# Mutating a minibinder against a Pif1-like 2B domain

A binder at this site has to cover exposed hydrophobic side chains while accommodating the lysines, arginines and acidic residues scattered around them. The target is a DNA helicase Pif1-like 2B domain-containing protein from Glomeromycetes, and the binder has 93 residues.

Target: MWNDVDKVNIEKLRSLNQPVAKILAIHTGGNEAKKASSDVAKGLEPQLLLAKGARVMLTANLWTKGGLVNGSMGTVHDIMFKNQGPPSLPAAVFVKFDAYEGPTITSTEGDNVVPIVPIKRSWEGKSGTICSRQQVPLCLA

Starting binder: HSKLRKKRRKELKKLIKKIRKKIGQIEEALEELDELEDDDDDDDDVTVELFGKKWTRNQLKILLAILEYQLRMQNDDDHYIYPRDIDEQFLNN

In silico complex, binder last:
Amino acid sequence: MWNDVDKVNIEKLRSLNQPVAKILAIHTGGNEAKKASSDVAKGLEPQLLLAKGARVMLTANLWTKGGLVNGSMGTVHDIMFKNQGPPSLPAAVFVKFDAYEGPTITSTEGDNVVPIVPIKRSWEGKSGTICSRQQVPLCLA
Amino acid sequence: HSKLRKKRRKELKKLIKKIRKKIGQIEEALEELDELEDDDDDDDDVTVELFGKKWTRNQLKILLAILEYQLRMQNDDDHYIYPRDIDEQFLNN
Repeated sequence: MWNDVDKVNIEKLRSLNQPVAKILAIHTGGNEAKKASSDVAKGLEPQLLLAKGARVMLTANLWTKGGLVNGSMGTVHDIMFKNQGPPSLPAAVFVKFDAYEGPTITSTEGDNVVPIVPIKRSWEGKSGTICSRQQVPLCLA
Repeated sequence: HSKLRKKRRKELKKLIKKIRKKIGQIEEALEELDELEDDDDDDDDVTVELFGKKWTRNQLKILLAILEYQLRMQNDDDHYIYPRDIDEQFLNN
């Protein structure tokens, strides 16, 4: 069953008429890591709902000179999985960013689609344990 | 026309070879970063030199995903995408 946050995010995605992928982050550092907010985990959501056509925002600096920075806005073009589908991490989420001038997967007519891959962020938990989260650095916008 | 199709096939074969070579070079660079025992992607100061530039792990992972996707599209019988000049993608950033 969907919790209240999931219900709001599903409402945002409903008009897209696309399958919704629920993507769960991978953690080390036990329950403390799993419960950490995205702010504590340096922009990584503990779970993420995505669909083709969804508006998303980048939550990490990946390629500053090219314009892939925290806050960069885009639209999900496609989601690619290799071994297992949701809730496993995708191999990449393909995003068409509004303003990006670096490498892309297209060579024609400004499609400007960039593969956004899972990244890992670490932090020190309250107990002194090193926590980590691996997740796609995106959120619904 | 058979002569035009043969020329396009030869050019495509050259492109595929370039892509596979760059994939191999990026994979080797990522292994080098792994040997430094830096498996935390938030360390933007750790780089490896490749193609005359310094690259972080995240940048190399993005480039690898781009190249793998482009290679995958070449296997589509009726659908392929020529990237912008592949060397330009690496030289301008």

All structures and mutational effects are computer predictions, not measurements. Each mutant is compared with the parent sequence, the best design up to that point.

## N58E

Binder N58, in the second helix, rests against target L62. The glutamate mutant is predicted to bind worse and is discarded. No reliable binding geometry emerges, so any explanation is tentative, but a charge beside leucine may be costly to desolvate.

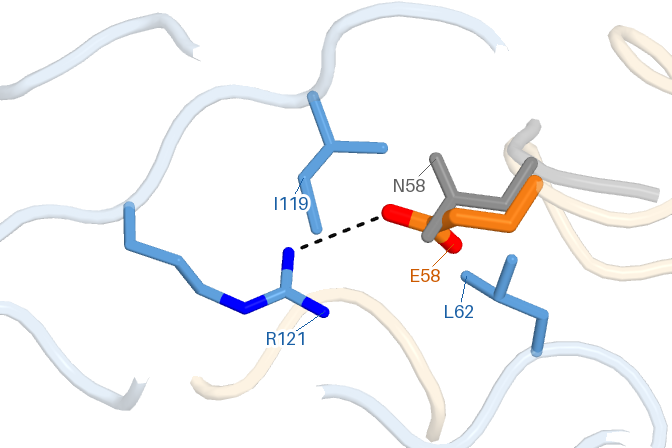
N58E near target L62, I119 and R121, with the old side chain gray, the new one orange and target residues blue. Throughout, dashed lines are the polar contacts of just the one model drawn; the text follows the consensus of the predictions, so the two can differ.

## I66A

In the same helix, I66 contacts target P103, T104, I105 and P115. Alanine is expected to enhance affinity, and this mutant becomes the parent sequence. A66 only grazes target I105, T106 and P115, but the binder shifts, bringing its I62 against target I105. The smaller side chain probably lets the helix settle more favorably.

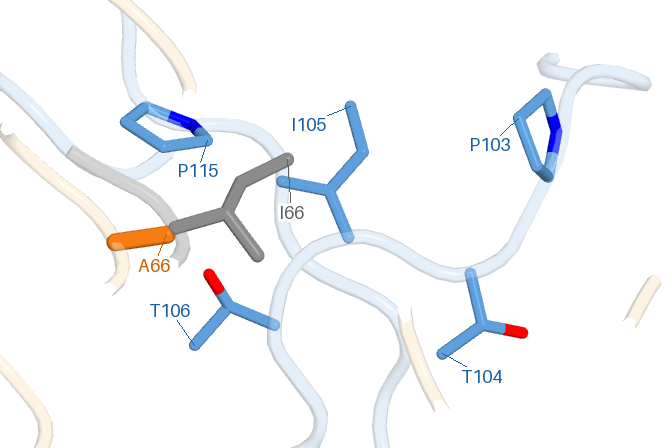
I66A with target P103, T104, I105, T106 and P115.

## R9K/K53E/N58V

Binder R9 and K53 make no persistent contacts, while N58 now only brushes target L62 and I119. Together the mutations are predicted to stabilize the complex, and all three are carried forward. V58 sits firmly against both hydrophobic residues, and the binder's acidic loop rearranges along target I119 to S122. K9 and E53 remain unengaged, making valine the likeliest contributor, although no mutant isolates it.

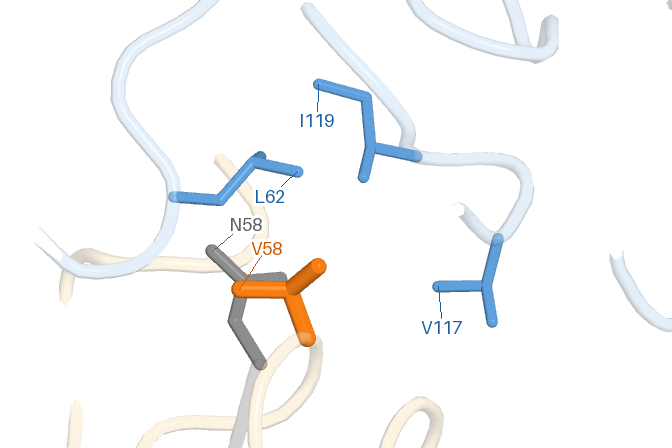
N58V with target L62, V117 and I119.

## Y80D

Binder Y80 lies in a loop without a stable target contact. Aspartate leaves predicted affinity essentially unchanged and is not adopted. The binder shifts, but D80 also finds no partner, which probably explains the indifference.

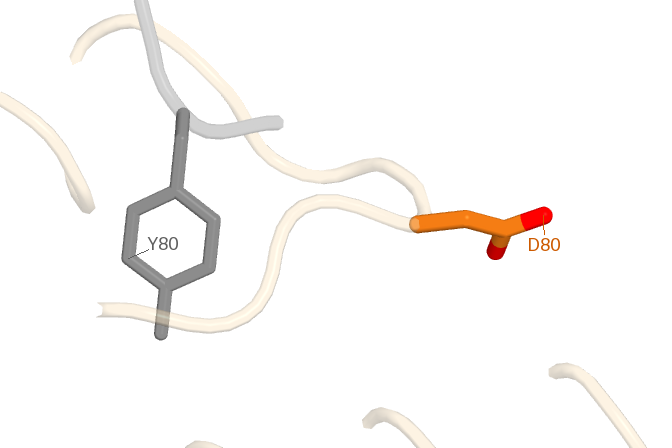
Y80D, with the old binder overlaid on the new pose and no target residue close enough to draw.

## Q59E

Binder Q59 lies against target W63 and hydrogen-bonds to the backbone of target L62. This mutation is expected to reduce affinity and is dropped. E59 keeps neither contact. Glutamate has nearly the same shape but cannot donate a hydrogen bond to a backbone carbonyl, a likely cause of the loss.

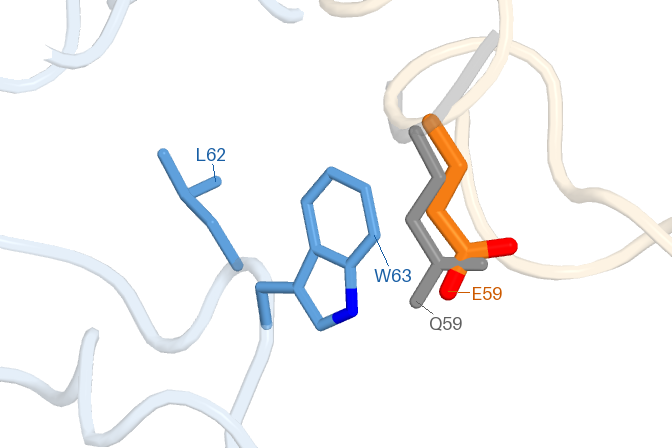
Q59E with target L62 and W63.

## W55F

Binder W55, on the second strand, leans on target W63. With phenylalanine the design is predicted to bind better, making it the new parent sequence. F55 retains the contact, and binder I62, L63 and Q70 gain contacts with target L62, I105 and T108, respectively, while some acidic-loop contacts lapse. The smaller ring may allow the second helix to seat more fully.

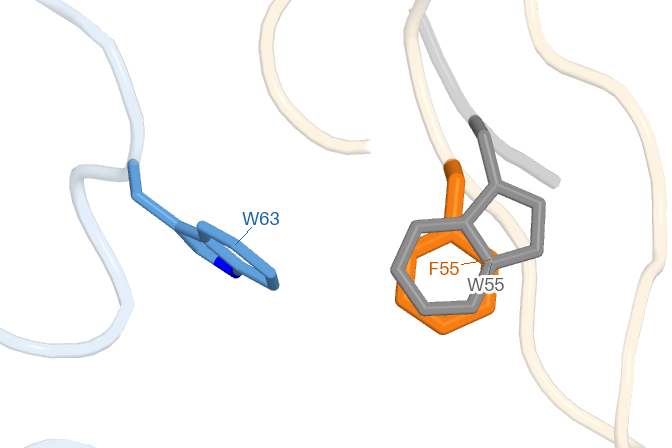
W55F with target W63.

## H1S/I81Y/P83L

Binder H1 has no lasting partner, I81 touches target P19 and I79, and P83 touches target P19. Predicted binding is about the same, so the parent sequence stands. S1 stays free, Y81 forms backbone hydrogen bonds with target F81 and G85, and L83 reaches target P19 and A21. These gains may be offset by binder F90 leaving target I10 and L49.

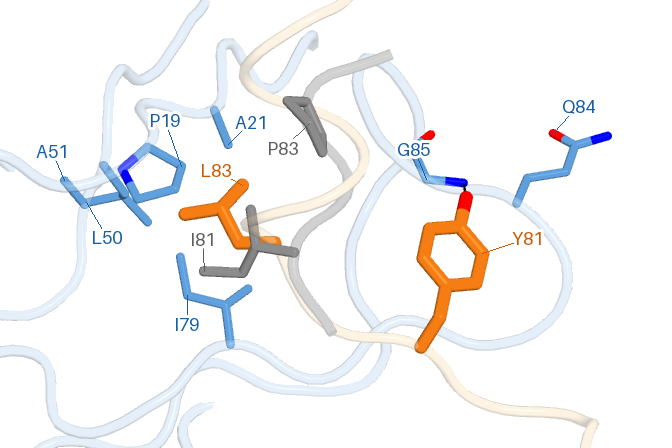
I81Y and P83L with target P19, A21, L50, A51, I79, Q84 and G85, the old binder overlaid on the new pose.

## I62S/H79D/F90L

Binder I62 nestles among target L62, W63, I105, P115 and V117. H79 hydrogen-bonds to target D78, and F90 contacts target W2, I10, K22 and L49. The mutant is predicted to bind far worse and is rejected. S62 makes only a hydrogen bond to the target P115 backbone, D79 is unpaired, and L90 keeps only target W2. Binder F55, V58 and Q59 also lose contacts. Stripping two hydrophobic clusters while placing an acid near another acid could explain this, but the effects cannot be separated.

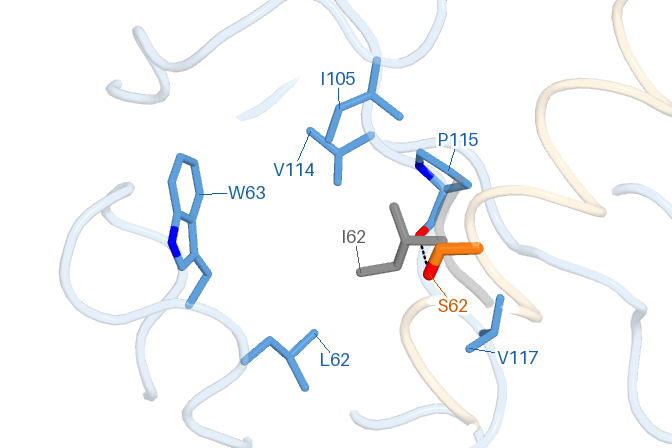
I62S with target L62, W63, I105, V114, P115 and V117.

## F55D/E68R/L91V

Binder F55 contacts target W63, E68 forms a salt bridge with target K82, and L91 lies along target R14. The combination is predicted to destabilize the complex severely and is not kept. D55 scarcely reaches the tryptophan, R68 puts positive charge beside the lysine, and V91 disengages. Lost aromatic packing and charge repulsion are both plausible causes, neither tested alone.

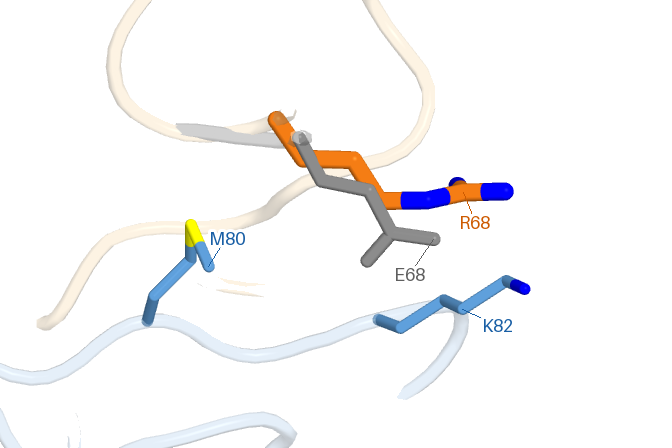
E68R with target M80 and K82.

## Y80D in the W55F background

In the current parent sequence, Y80 lightly touches target I79 and F81. Here aspartate is expected to reduce affinity and is set aside. D80 has no steady contact, and as the binder shifts, its Q70, H79 and I81 lose target T108, D78 and P19, respectively. The contrast with the earlier neutral result suggests that tyrosine helps position the loop in this pose.

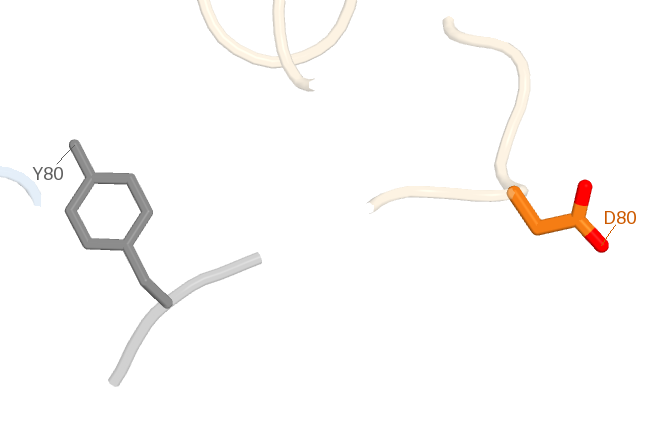
Y80D, with the old binder overlaid on the new pose and no target residue within drawing range.

## R72L/I81F/D85G

Binder R72 contacts target M80 and hydrogen-bonds to the target F81 backbone. I81 touches target P19 and I79, and D85 skims target K22 and P86. No appreciable change in affinity is predicted, and the parent sequence remains. L72 preserves the methionine contact, F81 moves to target K52 and D78, and G85 touches nothing. The arginine hydrogen bond appears dispensable in this combination.

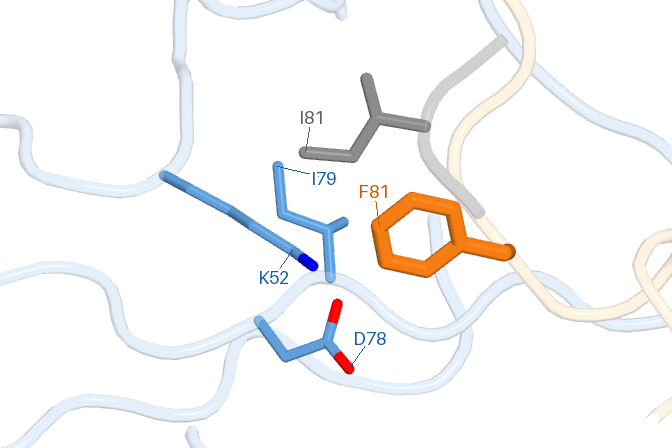
I81F with target K52, D78 and I79, the old binder overlaid on the new pose.

## D78E

Binder D78 is a loop residue with no regular target contact. Glutamate is predicted to be neutral and is not retained. It keeps the charge and likewise stays unengaged, although binder I86 picks up target V20.

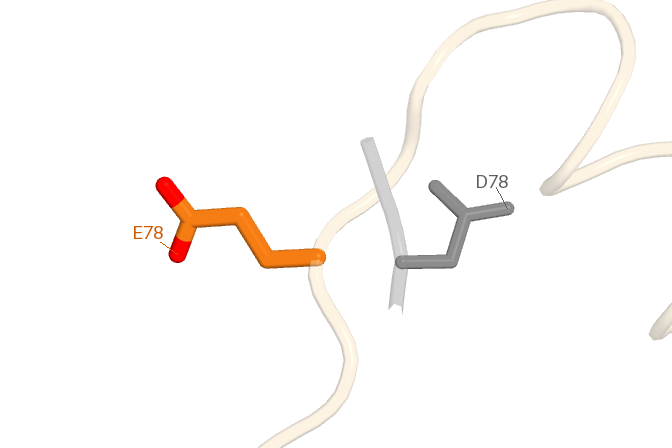
D78E, with no target residue near enough to show.

## I81Y

This mutation alone replaces the binder isoleucine touching target P19 and I79. The mutant is predicted to bind about as well as the parent sequence, which stays. Y81 holds no steady contact, and binder H79 and F90 lose target D78 and I10, respectively. These interactions seem to contribute little.

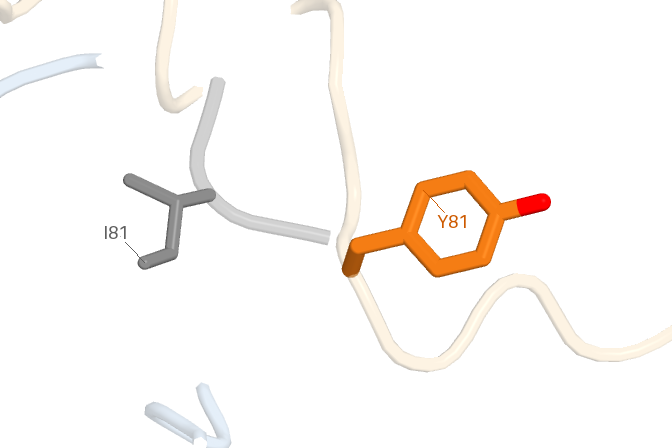
I81Y, with the old binder overlaid on the new pose and no target residue close enough to show.

## D40T

Binder D40, in the acidic loop, has no persistent partner. Expected affinity holds level with threonine, which is not adopted. The T40 backbone hydrogen-bonds to target S122, while binder D42 trades target K42, R121 and S122 for the K120 backbone. The loop seems to have several comparable arrangements.

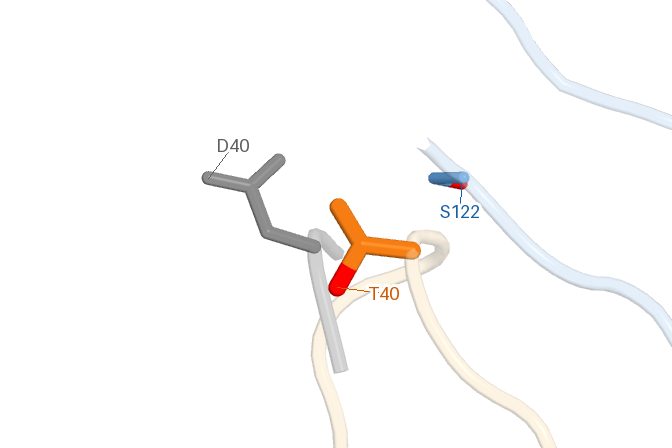
D40T with target S122.

## S2D

Binder S2 begins the first helix and does not engage the target. Aspartate has no clear effect on the predicted stability of the complex, so the parent sequence is kept. D2 also makes no steady contact, consistent with a position outside the interface.

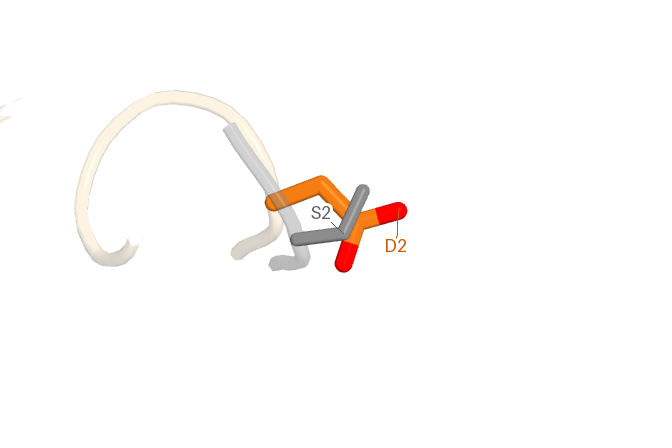
S2D, with no target residue near enough to draw.

## L91W

Binder L91, in the third helix, contacts target R14. Tryptophan is predicted to bind comparably and is not carried forward. W91 spans target I10, R14 and V20, but binder H79 and I81 lose target D78 and P19, respectively. The larger ring may simply redistribute contacts.

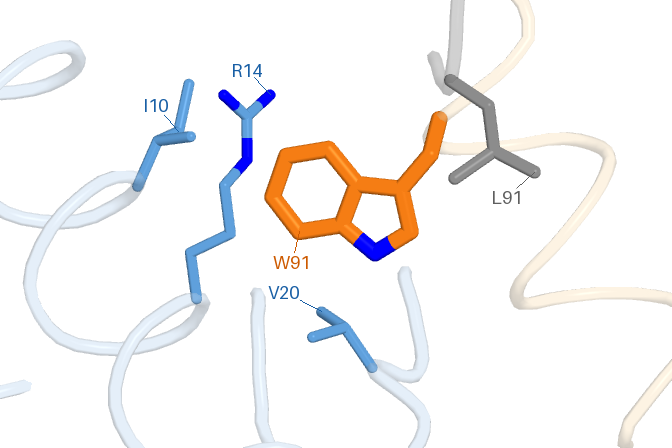
L91W with target I10, R14 and V20, the old binder overlaid on the new pose.

## I81F

Phenylalanine alone replaces binder I81 at its contact with target P19 and I79. Predicted affinity hardly moves, and the parent sequence is unchanged. The ring only grazes target F81, and the same neighboring contacts lapse as with I81Y, again suggesting a tolerant position.

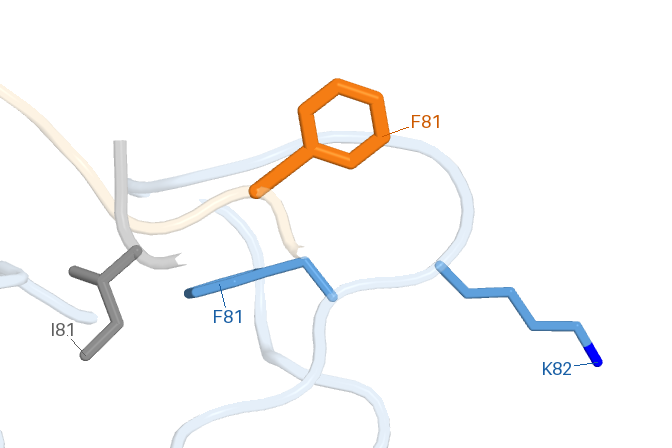
I81F with target F81 and K82, the old binder overlaid on the new pose.

## What the predictions favor

The best design carries R9K/K53E/W55F/N58V/I66A. It is predicted to bind far better than the starting binder, with a confidently modelled interface.

Final binder: HSKLRKKRKKELKKLIKKIRKKIGQIEEALEELDELEDDDDDDDDVTVELFGEKFTRVQLKILLAALEYQLRMQNDDDHYIYPRDIDEQFLNN

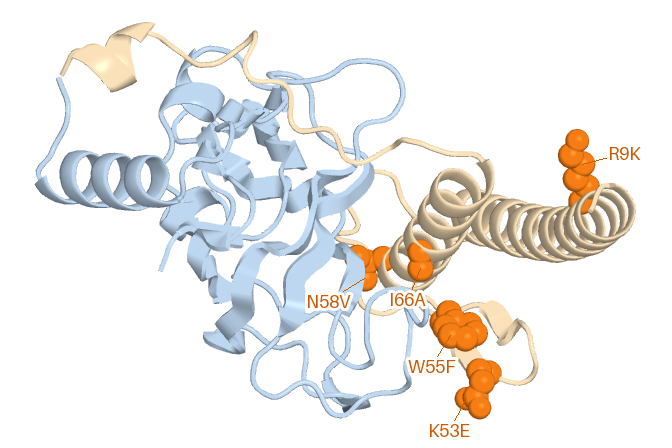
The final complex, with the target pale blue, the binder pale orange and mutated side chains as orange spheres.

The predictions favor a closely fitted second helix over target L62, W63, I105, P115, V117 and I119. On the binder, this means phenylalanine in preference to tryptophan at 55, the hydrogen-bond donor Q59, a small residue at 66, and probably valine at 58 and isoleucine at 62.

Farther out, binder E68 pairs with target K82, Y69 covers target M80 and F94, and F90 fills the patch around target W2, I10 and L49. None is tested alone, but the models support keeping an acid at 68 and aromatics at 69 and 90.

Extra bulk at binder 81 or 91 brings no predicted gain. The features to avoid are acids at binder 58, 59 and, in the final pose, 80, and probably also an acid at 55, a polar residue at 62 or positive charge facing target K82.